# Editing a minibinder against phenylacetic acid degradation b

The target is phenylacetic acid degradation b from Anaerolineae, possibly a single domain of it: MAIQYDVFARKAHPEFLEQIGSVEVAEAADVRQAMLAAFGPEQAWLEMLAVPRQAVITVFSEQQEMAQ

The starting binder has 88 residues: SLEYKRVPVRQTEIVPVDVGGRIFPLWVPAEEPGERIVNLADVRAKLEQQEQLLAELEAEPNLSERVRELIRLAREVAEEYREILREQ

Modelled complex:
Amino acid sequence: MAIQYDVFARKAHPEFLEQIGSVEVAEAADVRQAMLAAFGPEQAWLEMLAVPRQAVITVFSEQQEMAQ
Amino acid sequence: SLEYKRVPVRQTEIVPVDVGGRIFPLWVPAEEPGERIVNLADVRAKLEQQEQLLAELEAEPNLSERVRELIRLAREVAEEYREILREQ
């Protein structure tokens, strides 16, 4: 059973925090390792965080409706 | 080029929102009180990013009650950030 996490990151203080991709893990404890493996060493980023896909609140889903 | 300021601000938390297939962070208040040391470049970037997202959300038709509450909370954070920058 896999859990998807969406990953946000920025490289410097004046930059926006933007989605850079996602990782899929068997359990939440694996997320940090998966992020670093996928997106490079921790020191390449000023800030990196992951949110579980199920915490995402959908506001507008025109593309989601079409992709079904 | 880091500028830091000690300010009485609430901590924030991120609520991820999906707008048209893209996921954005929305900063809302957390319940933690106190004084924080903030980087002014961080505050400026987060304010700009948050105001762009809020403008996009308010243009969407048929916002749910949950999203309207998130917008209200996120506006509180934006106003706090504006006040921090204004005190420059």

The site has two main parts. Along one, binder strand 2 pairs backbone to backbone with the target segment from Ile57 to Phe60. Along the other, binder helix 1 lies against target Arg10 and the loop from His13 to Leu17. Binder strand 3 also covers target Phe8 and Leu17.

All structures and binding outcomes here are computed predictions, not measurements. Each design is made from, and compared with, the best design so far, and edits always refer to the binder.

1. T12V/D18N alters strand 2, where Thr12 has no steady target contact and the Asp18 backbone hydrogen-bonds to target Ile57 and Val59. The change greatly decreases predicted affinity. No reliable bound arrangement emerges, so contacts cannot show which edit is responsible.

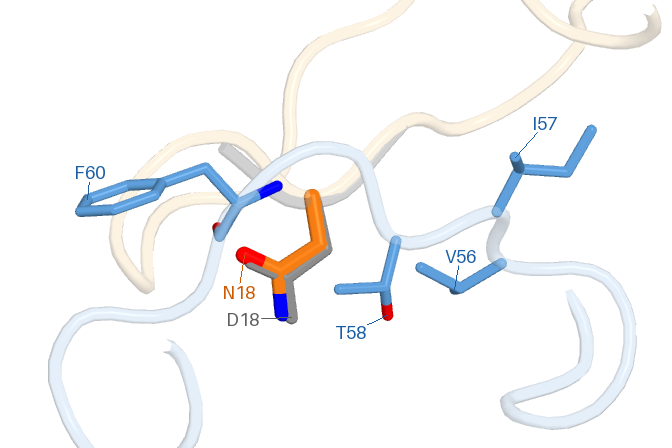
D18N is shown with the old side chain gray, the new one orange, and target Val56, Ile57, Thr58 and Phe60 blue. The close-ups each come from a single predicted structure, whose polar contacts are dashed; the description keeps to bonds found in a majority of the models.

2. G21Q/D42E replaces a loop glycine with no steady contact and helix 1 Asp42, which forms a salt bridge with target Arg10 and a hydrogen bond with His13. The pair is notable for severely impairing modeled binding. Glu42 keeps both interactions but comes near target Glu47. Charge repulsion may contribute, as may the loss of a flexible glycine.

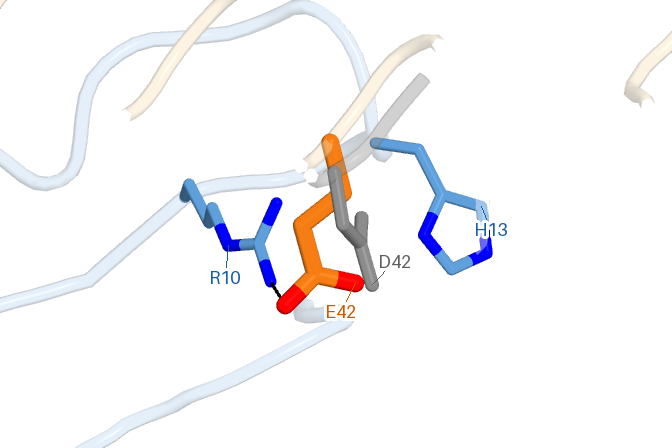
D42E is shown with target Arg10 and His13.

3. A45H enlarges a helix 1 alanine that rests on target Pro14. The variant gives a large loss of predicted affinity. The binder can no longer be placed with confidence, suggesting that a ring does not fit so close to the target loop.

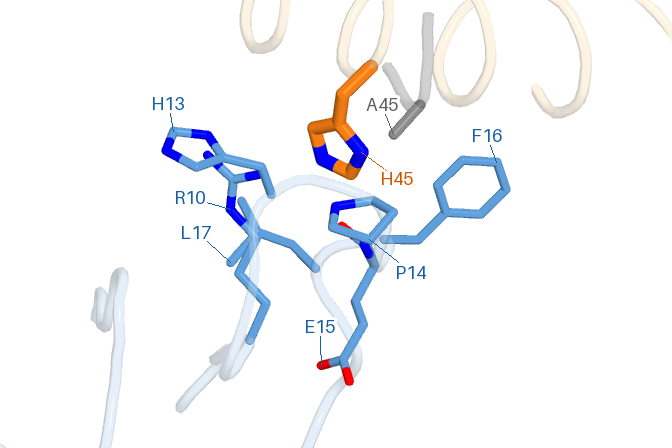
A45H is shown with target Arg10 and His13 through Leu17.

4. F24L changes a strand 3 residue that only grazes target Phe8. With this edit, binding is likely to be better, and it is carried forward. Leu24 also just grazes Phe8. Binder Lys46 moves away from target Arg10, perhaps easing repulsion, but contacts elsewhere with target His13 and Asp6 are lost, leaving the gain without a clear explanation.

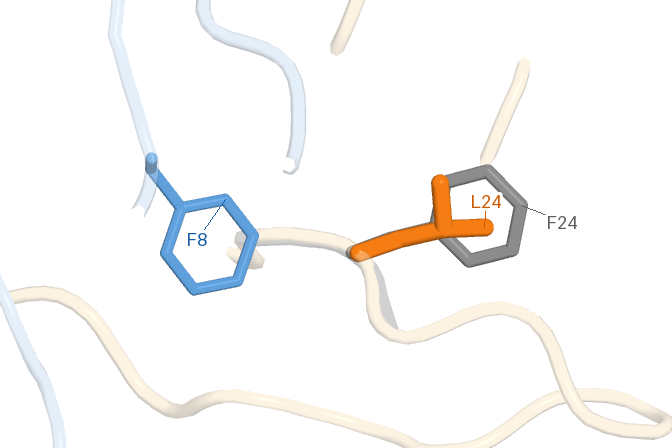
F24L is shown with target Phe8.

5. P16F/D18E/V28I/N39H spans three strands. Pro16 touches target Val51, Ala55 and Val56, Asp18 pairs with the target backbone, Val28 has no steady contact, and Asn39 meets target His13. The net effect is to boost predicted binding, and all four edits are kept. Binder Phe16 reaches target Phe8 and Val51, and His39 hydrogen-bonds to target His13. Glu18 loses a backbone bond to target Phe60, while Ile28 stays uninvolved. Aromatic packing and the new hydrogen bond are plausible causes, though neither is isolated.

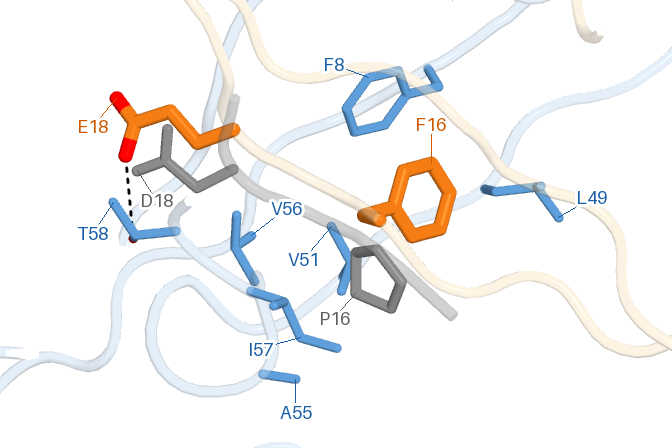
P16F/D18E is shown with target Phe8, Leu49, Val51 and Ala55 through Thr58.

6. I23M/P25F alters strand 3, where Ile23 lies on target Phe8 and Val56, and Pro25 on target Leu17. As modeled, the pair greatly impairs binding. Met23 adds target Asp6 and Phe25 adds target Phe8, but binder Leu57 leaves target Val59. The added bulk may shift how the binder sits.

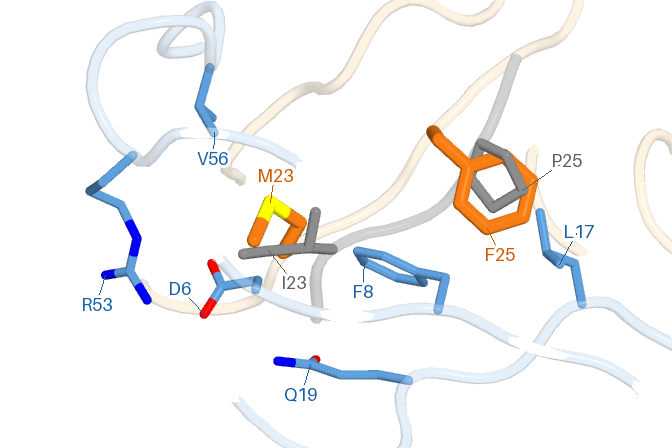
I23M/P25F is shown with target Asp6, Phe8, Leu17, Gln19, Arg53 and Val56.

7. Q49L replaces a helix 1 glutamine that lies against target Phe16 and hydrogen-bonds to the backbone of target Leu17. The change sharply decreases predicted affinity. No dependable complex results, possibly because leucine's side chain cannot supply that hydrogen bond.

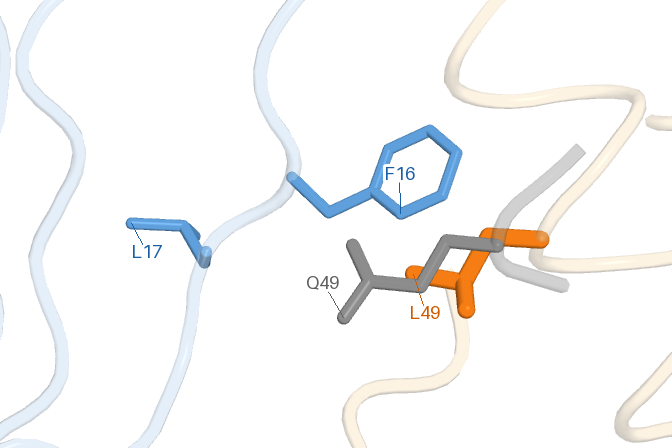
Q49L is shown with target Phe16 and Leu17.

8. E18D/V19I/Q49K/E60Q changes the backbone-paired Glu18, the hydrogen-bonded Gln49, and Val19 and Glu60, which touch target Val59 and Phe60 respectively. The set is of interest because it strongly impairs computed binding. Asp18 gains a backbone bond to target Phe60, Ile19 makes only glancing contact, and Gln60 moves to target Val59. Lys49 stays on target Phe16 without bonding to Leu17, one plausible cause among several.

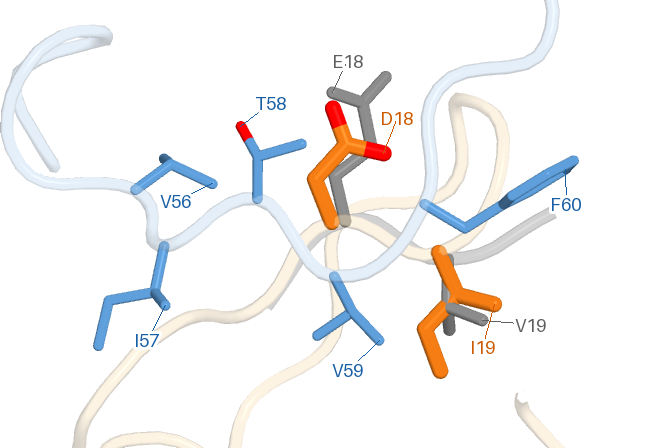
E18D/V19I is shown with target Val56 through Phe60.

9. Y4F/H39Q/L57I/N62Y involves Tyr4, which brushes target His13, His39, which hydrogen-bonds to it, Leu57 on target Val59, and the uninvolved Asn62. The result is a large loss of predicted affinity. Gln39 and Ile57 preserve their predecessors' contacts, Phe4 disengages, and Tyr62 skims target Val59 and Phe60. These small differences do not explain the loss.

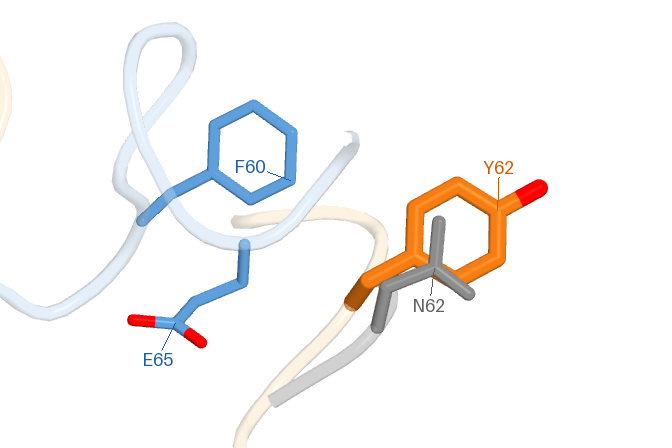
N62Y is shown with target Phe60 and Glu65.

10. I14L/V19P/A41V/P61K changes Ile14, lightly touching target Leu17 and Leu49, Val19 on target Val59, Ala41 on target His13 and Pro14, and the uninvolved Pro61. With these edits, binding is expected to be far poorer. The binder finds no convincing placement. Proline may disrupt strand 2, or valine may crowd the target loop.

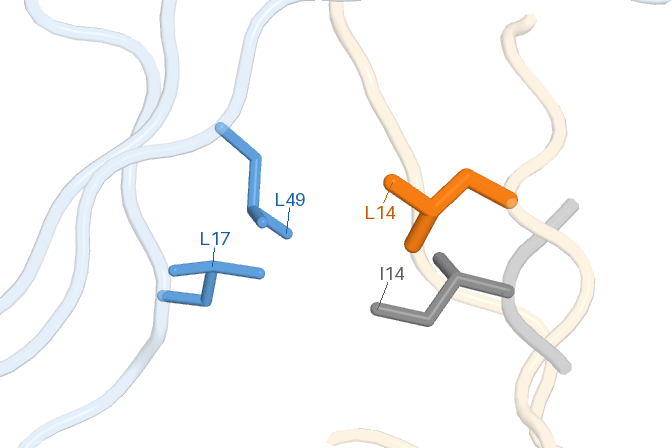
I14L is shown with target Leu17 and Leu49, with the variant laid onto the earlier design's pose.

11. V17L/A41G changes Val17 in strand 2, which only skims target Val56, Ile57 and Val59, and Ala41 in helix 1, against target His13 and Pro14. What the pair does is boost predicted binding, and both edits are kept. Binder Leu17 settles onto target Ile57 and Val59, while Gly41 makes little contact. Binder Val19 now touches target Phe60, and Gly20 bonds to its backbone. Leucine's longer reach probably helps, although glycine may contribute.

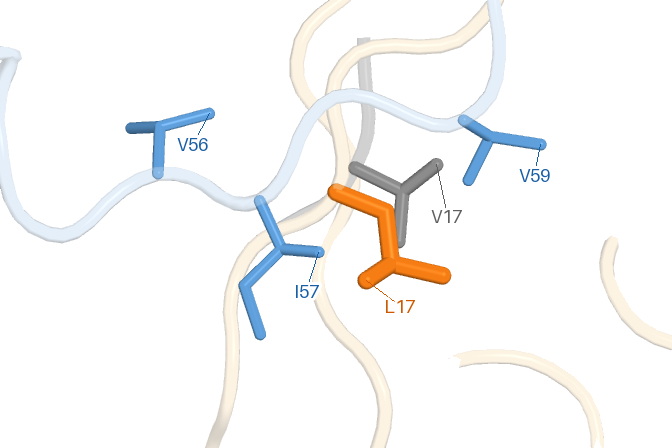
V17L is shown with target Val56, Ile57 and Val59.

12. I14V/Q52L changes Ile14, at the fringe of target Leu17 and Leu49, and Gln52, against target Phe16. In the model, the pair appears to weaken binding greatly. Val14 still brushes target Leu49 and Leu52 still meets target Phe16. However, Gly20 loses its bond to target Phe60 and Ile23 leaves target Arg53, hinting at a shift across the interface.

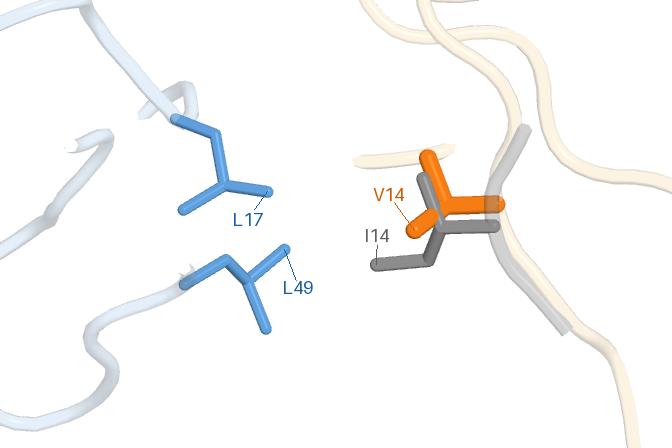
I14V is shown with target Leu17 and Leu49.

13. Q49Y puts an aromatic ring where glutamine touches target Phe16 and bonds to the Leu17 backbone. The edit greatly decreases computed affinity. Tyr49 keeps the packing but not the bond, and binder Pro25 and Trp27 slide from target Leu17 to Phe16. Glutamine may hold this loop in register.

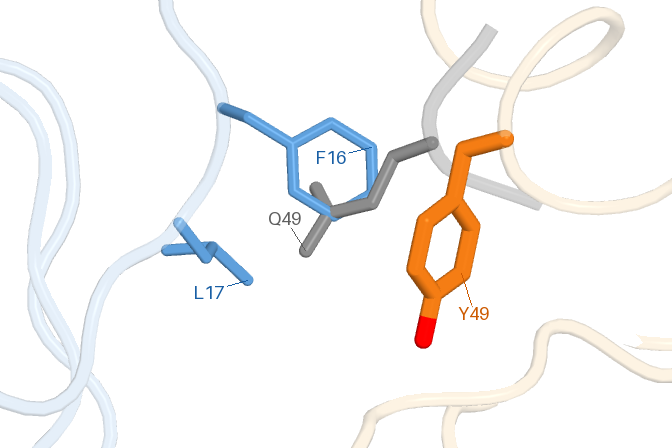
Q49Y is shown with target Phe16 and Leu17.

14. L57Y enlarges a helix 1 residue seated on target Val59. It merits attention because it impairs predicted binding. Tyr57 lies on target Phe60 instead, and the Gly20 backbone bond to that residue disappears. The ring is probably too large for leucine's place.

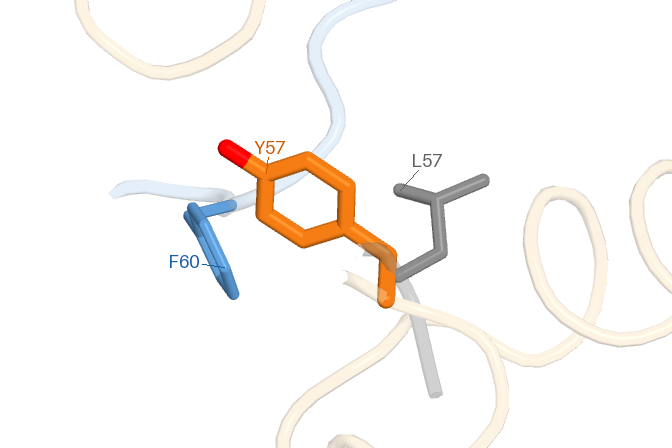
L57Y is shown with target Phe60, with the old binder laid onto the new pose.

15. Q49M substitutes a flexible, nonpolar side chain for the glutamine that engages target Phe16 and Leu17. The variant shows a large loss of predicted affinity. Met49 touches target Phe16, but target Leu17 loses the hydrogen bond and its contacts with binder Pro25 and Trp27. Since methionine is similar in size, the amide is probably what matters, consistent with the leucine, lysine and tyrosine designs.

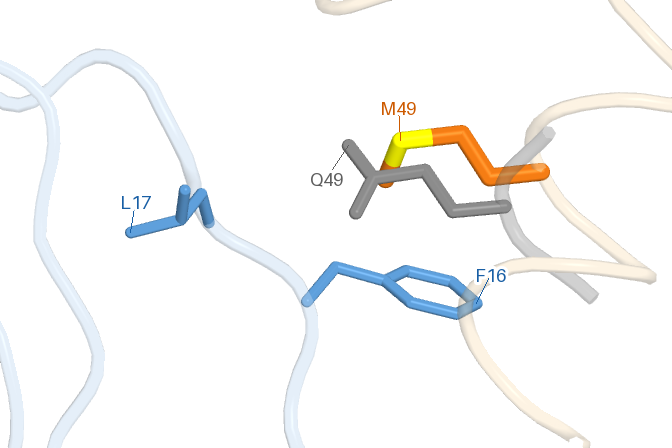
Q49M is shown with target Phe16 and Leu17.

16. L17F enlarges the strand 2 leucine lying on target Ile57 and Val59. If it is made, binding is expected to be poorer. Phe17 retains both partners, but binder Val19 and Gly20 lose hold of target Phe60. The ring may pry apart the end of the paired segment.

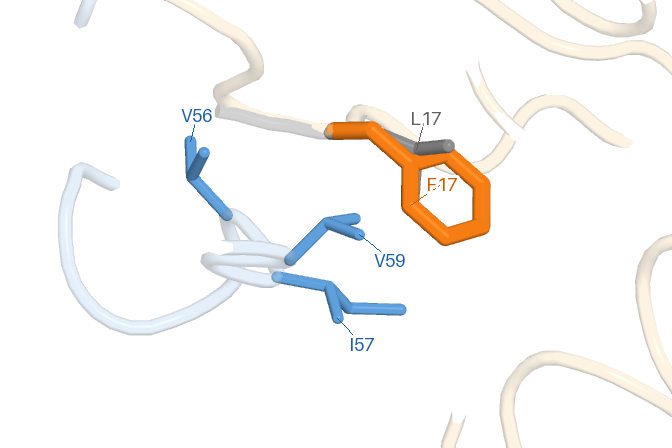
L17F is shown with target Val56, Ile57 and Val59.

17. E48Y replaces a helix 1 glutamate that rests against target Phe16. It essentially leaves predicted binding as it was and is not kept. Tyr48 meets the same ring, which gains contact with binder Ala45 and loses it with Gln52, perhaps an even exchange.

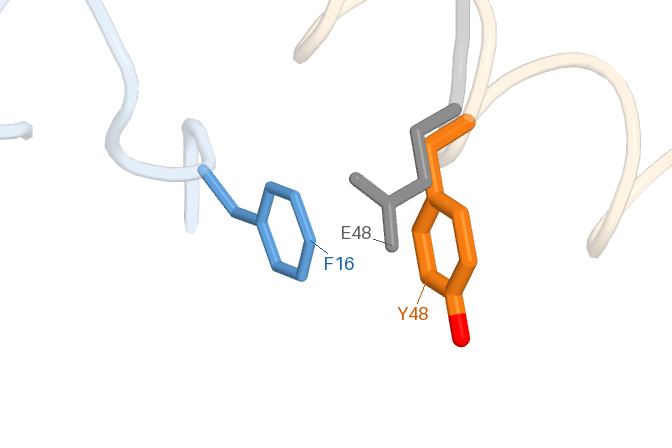
E48Y is shown with target Phe16.

18. E3Y/D42Q changes loop residue Glu3, on target Pro14, and Asp42, bonded to target Arg10 and His13. As modeled, the pair impairs binding. Tyr3 has no steady contact, while Gln42 trades the salt bridge for a hydrogen bond and loses the bond to target His13. Together with design 2, this suggests a preference for a short acidic side chain, though neither design isolates position 42.

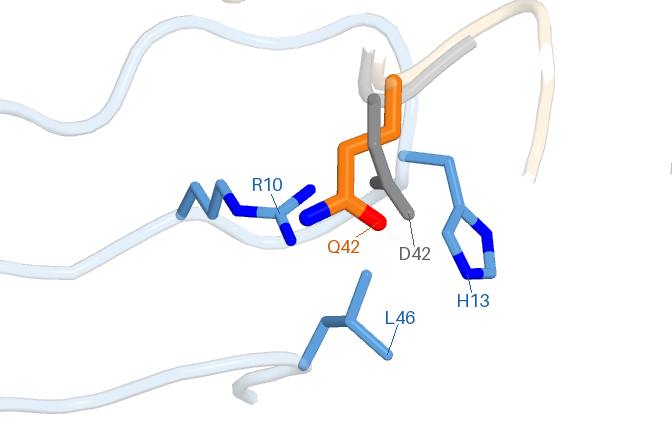
D42Q is shown with target Arg10, His13 and Leu46.

The best design overall is design 11, which carries P16F/V17L/D18E/F24L/V28I/N39H/A41G. It is predicted to bind far better than the start, with a confidently modeled interface.

Its sequence is: SLEYKRVPVRQTEIVFLEVGGRILPLWIPAEEPGERIVHLGDVRAKLEQQEQLLAELEAEPNLSERVRELIRLAREVAEEYREILREQ

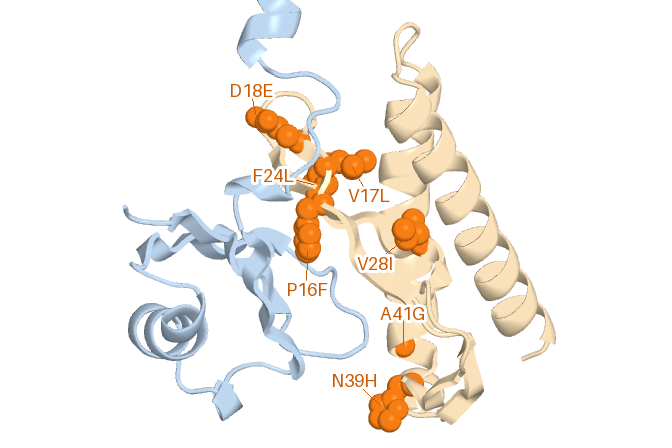
The final complex is shown with the target pale blue, the binder pale orange, and side chains that differ from the start as orange spheres.

The predictions favor a binder whose positions 16 to 20 pair with the backbone of target Ile57, Val59 and Phe60 and cover the nearby hydrophobic surface. The favored binder residues are phenylalanine at 16, against target Phe8, Leu49 and Val51, valine at 19, and leucine at 17 and 57. Leucine is also preferred to phenylalanine at 24, for unclear reasons.

At the target's His13 loop, the predictions favor precise polar contacts. The evidence is strongest for binder Gln49, which bonds to the backbone of target Leu17. Binder Asp42 and His39 suit target Arg10 and His13, although their support, like that for positions 16 and 19, comes from combined edits. Small residues at binder positions 41 and 45 appear to suit the close approach to this loop, while 48 tolerates tyrosine. The changes to avoid are replacing Gln49, placing rings at 17, 45 or 57, and adding bulk at 23 and 25 together.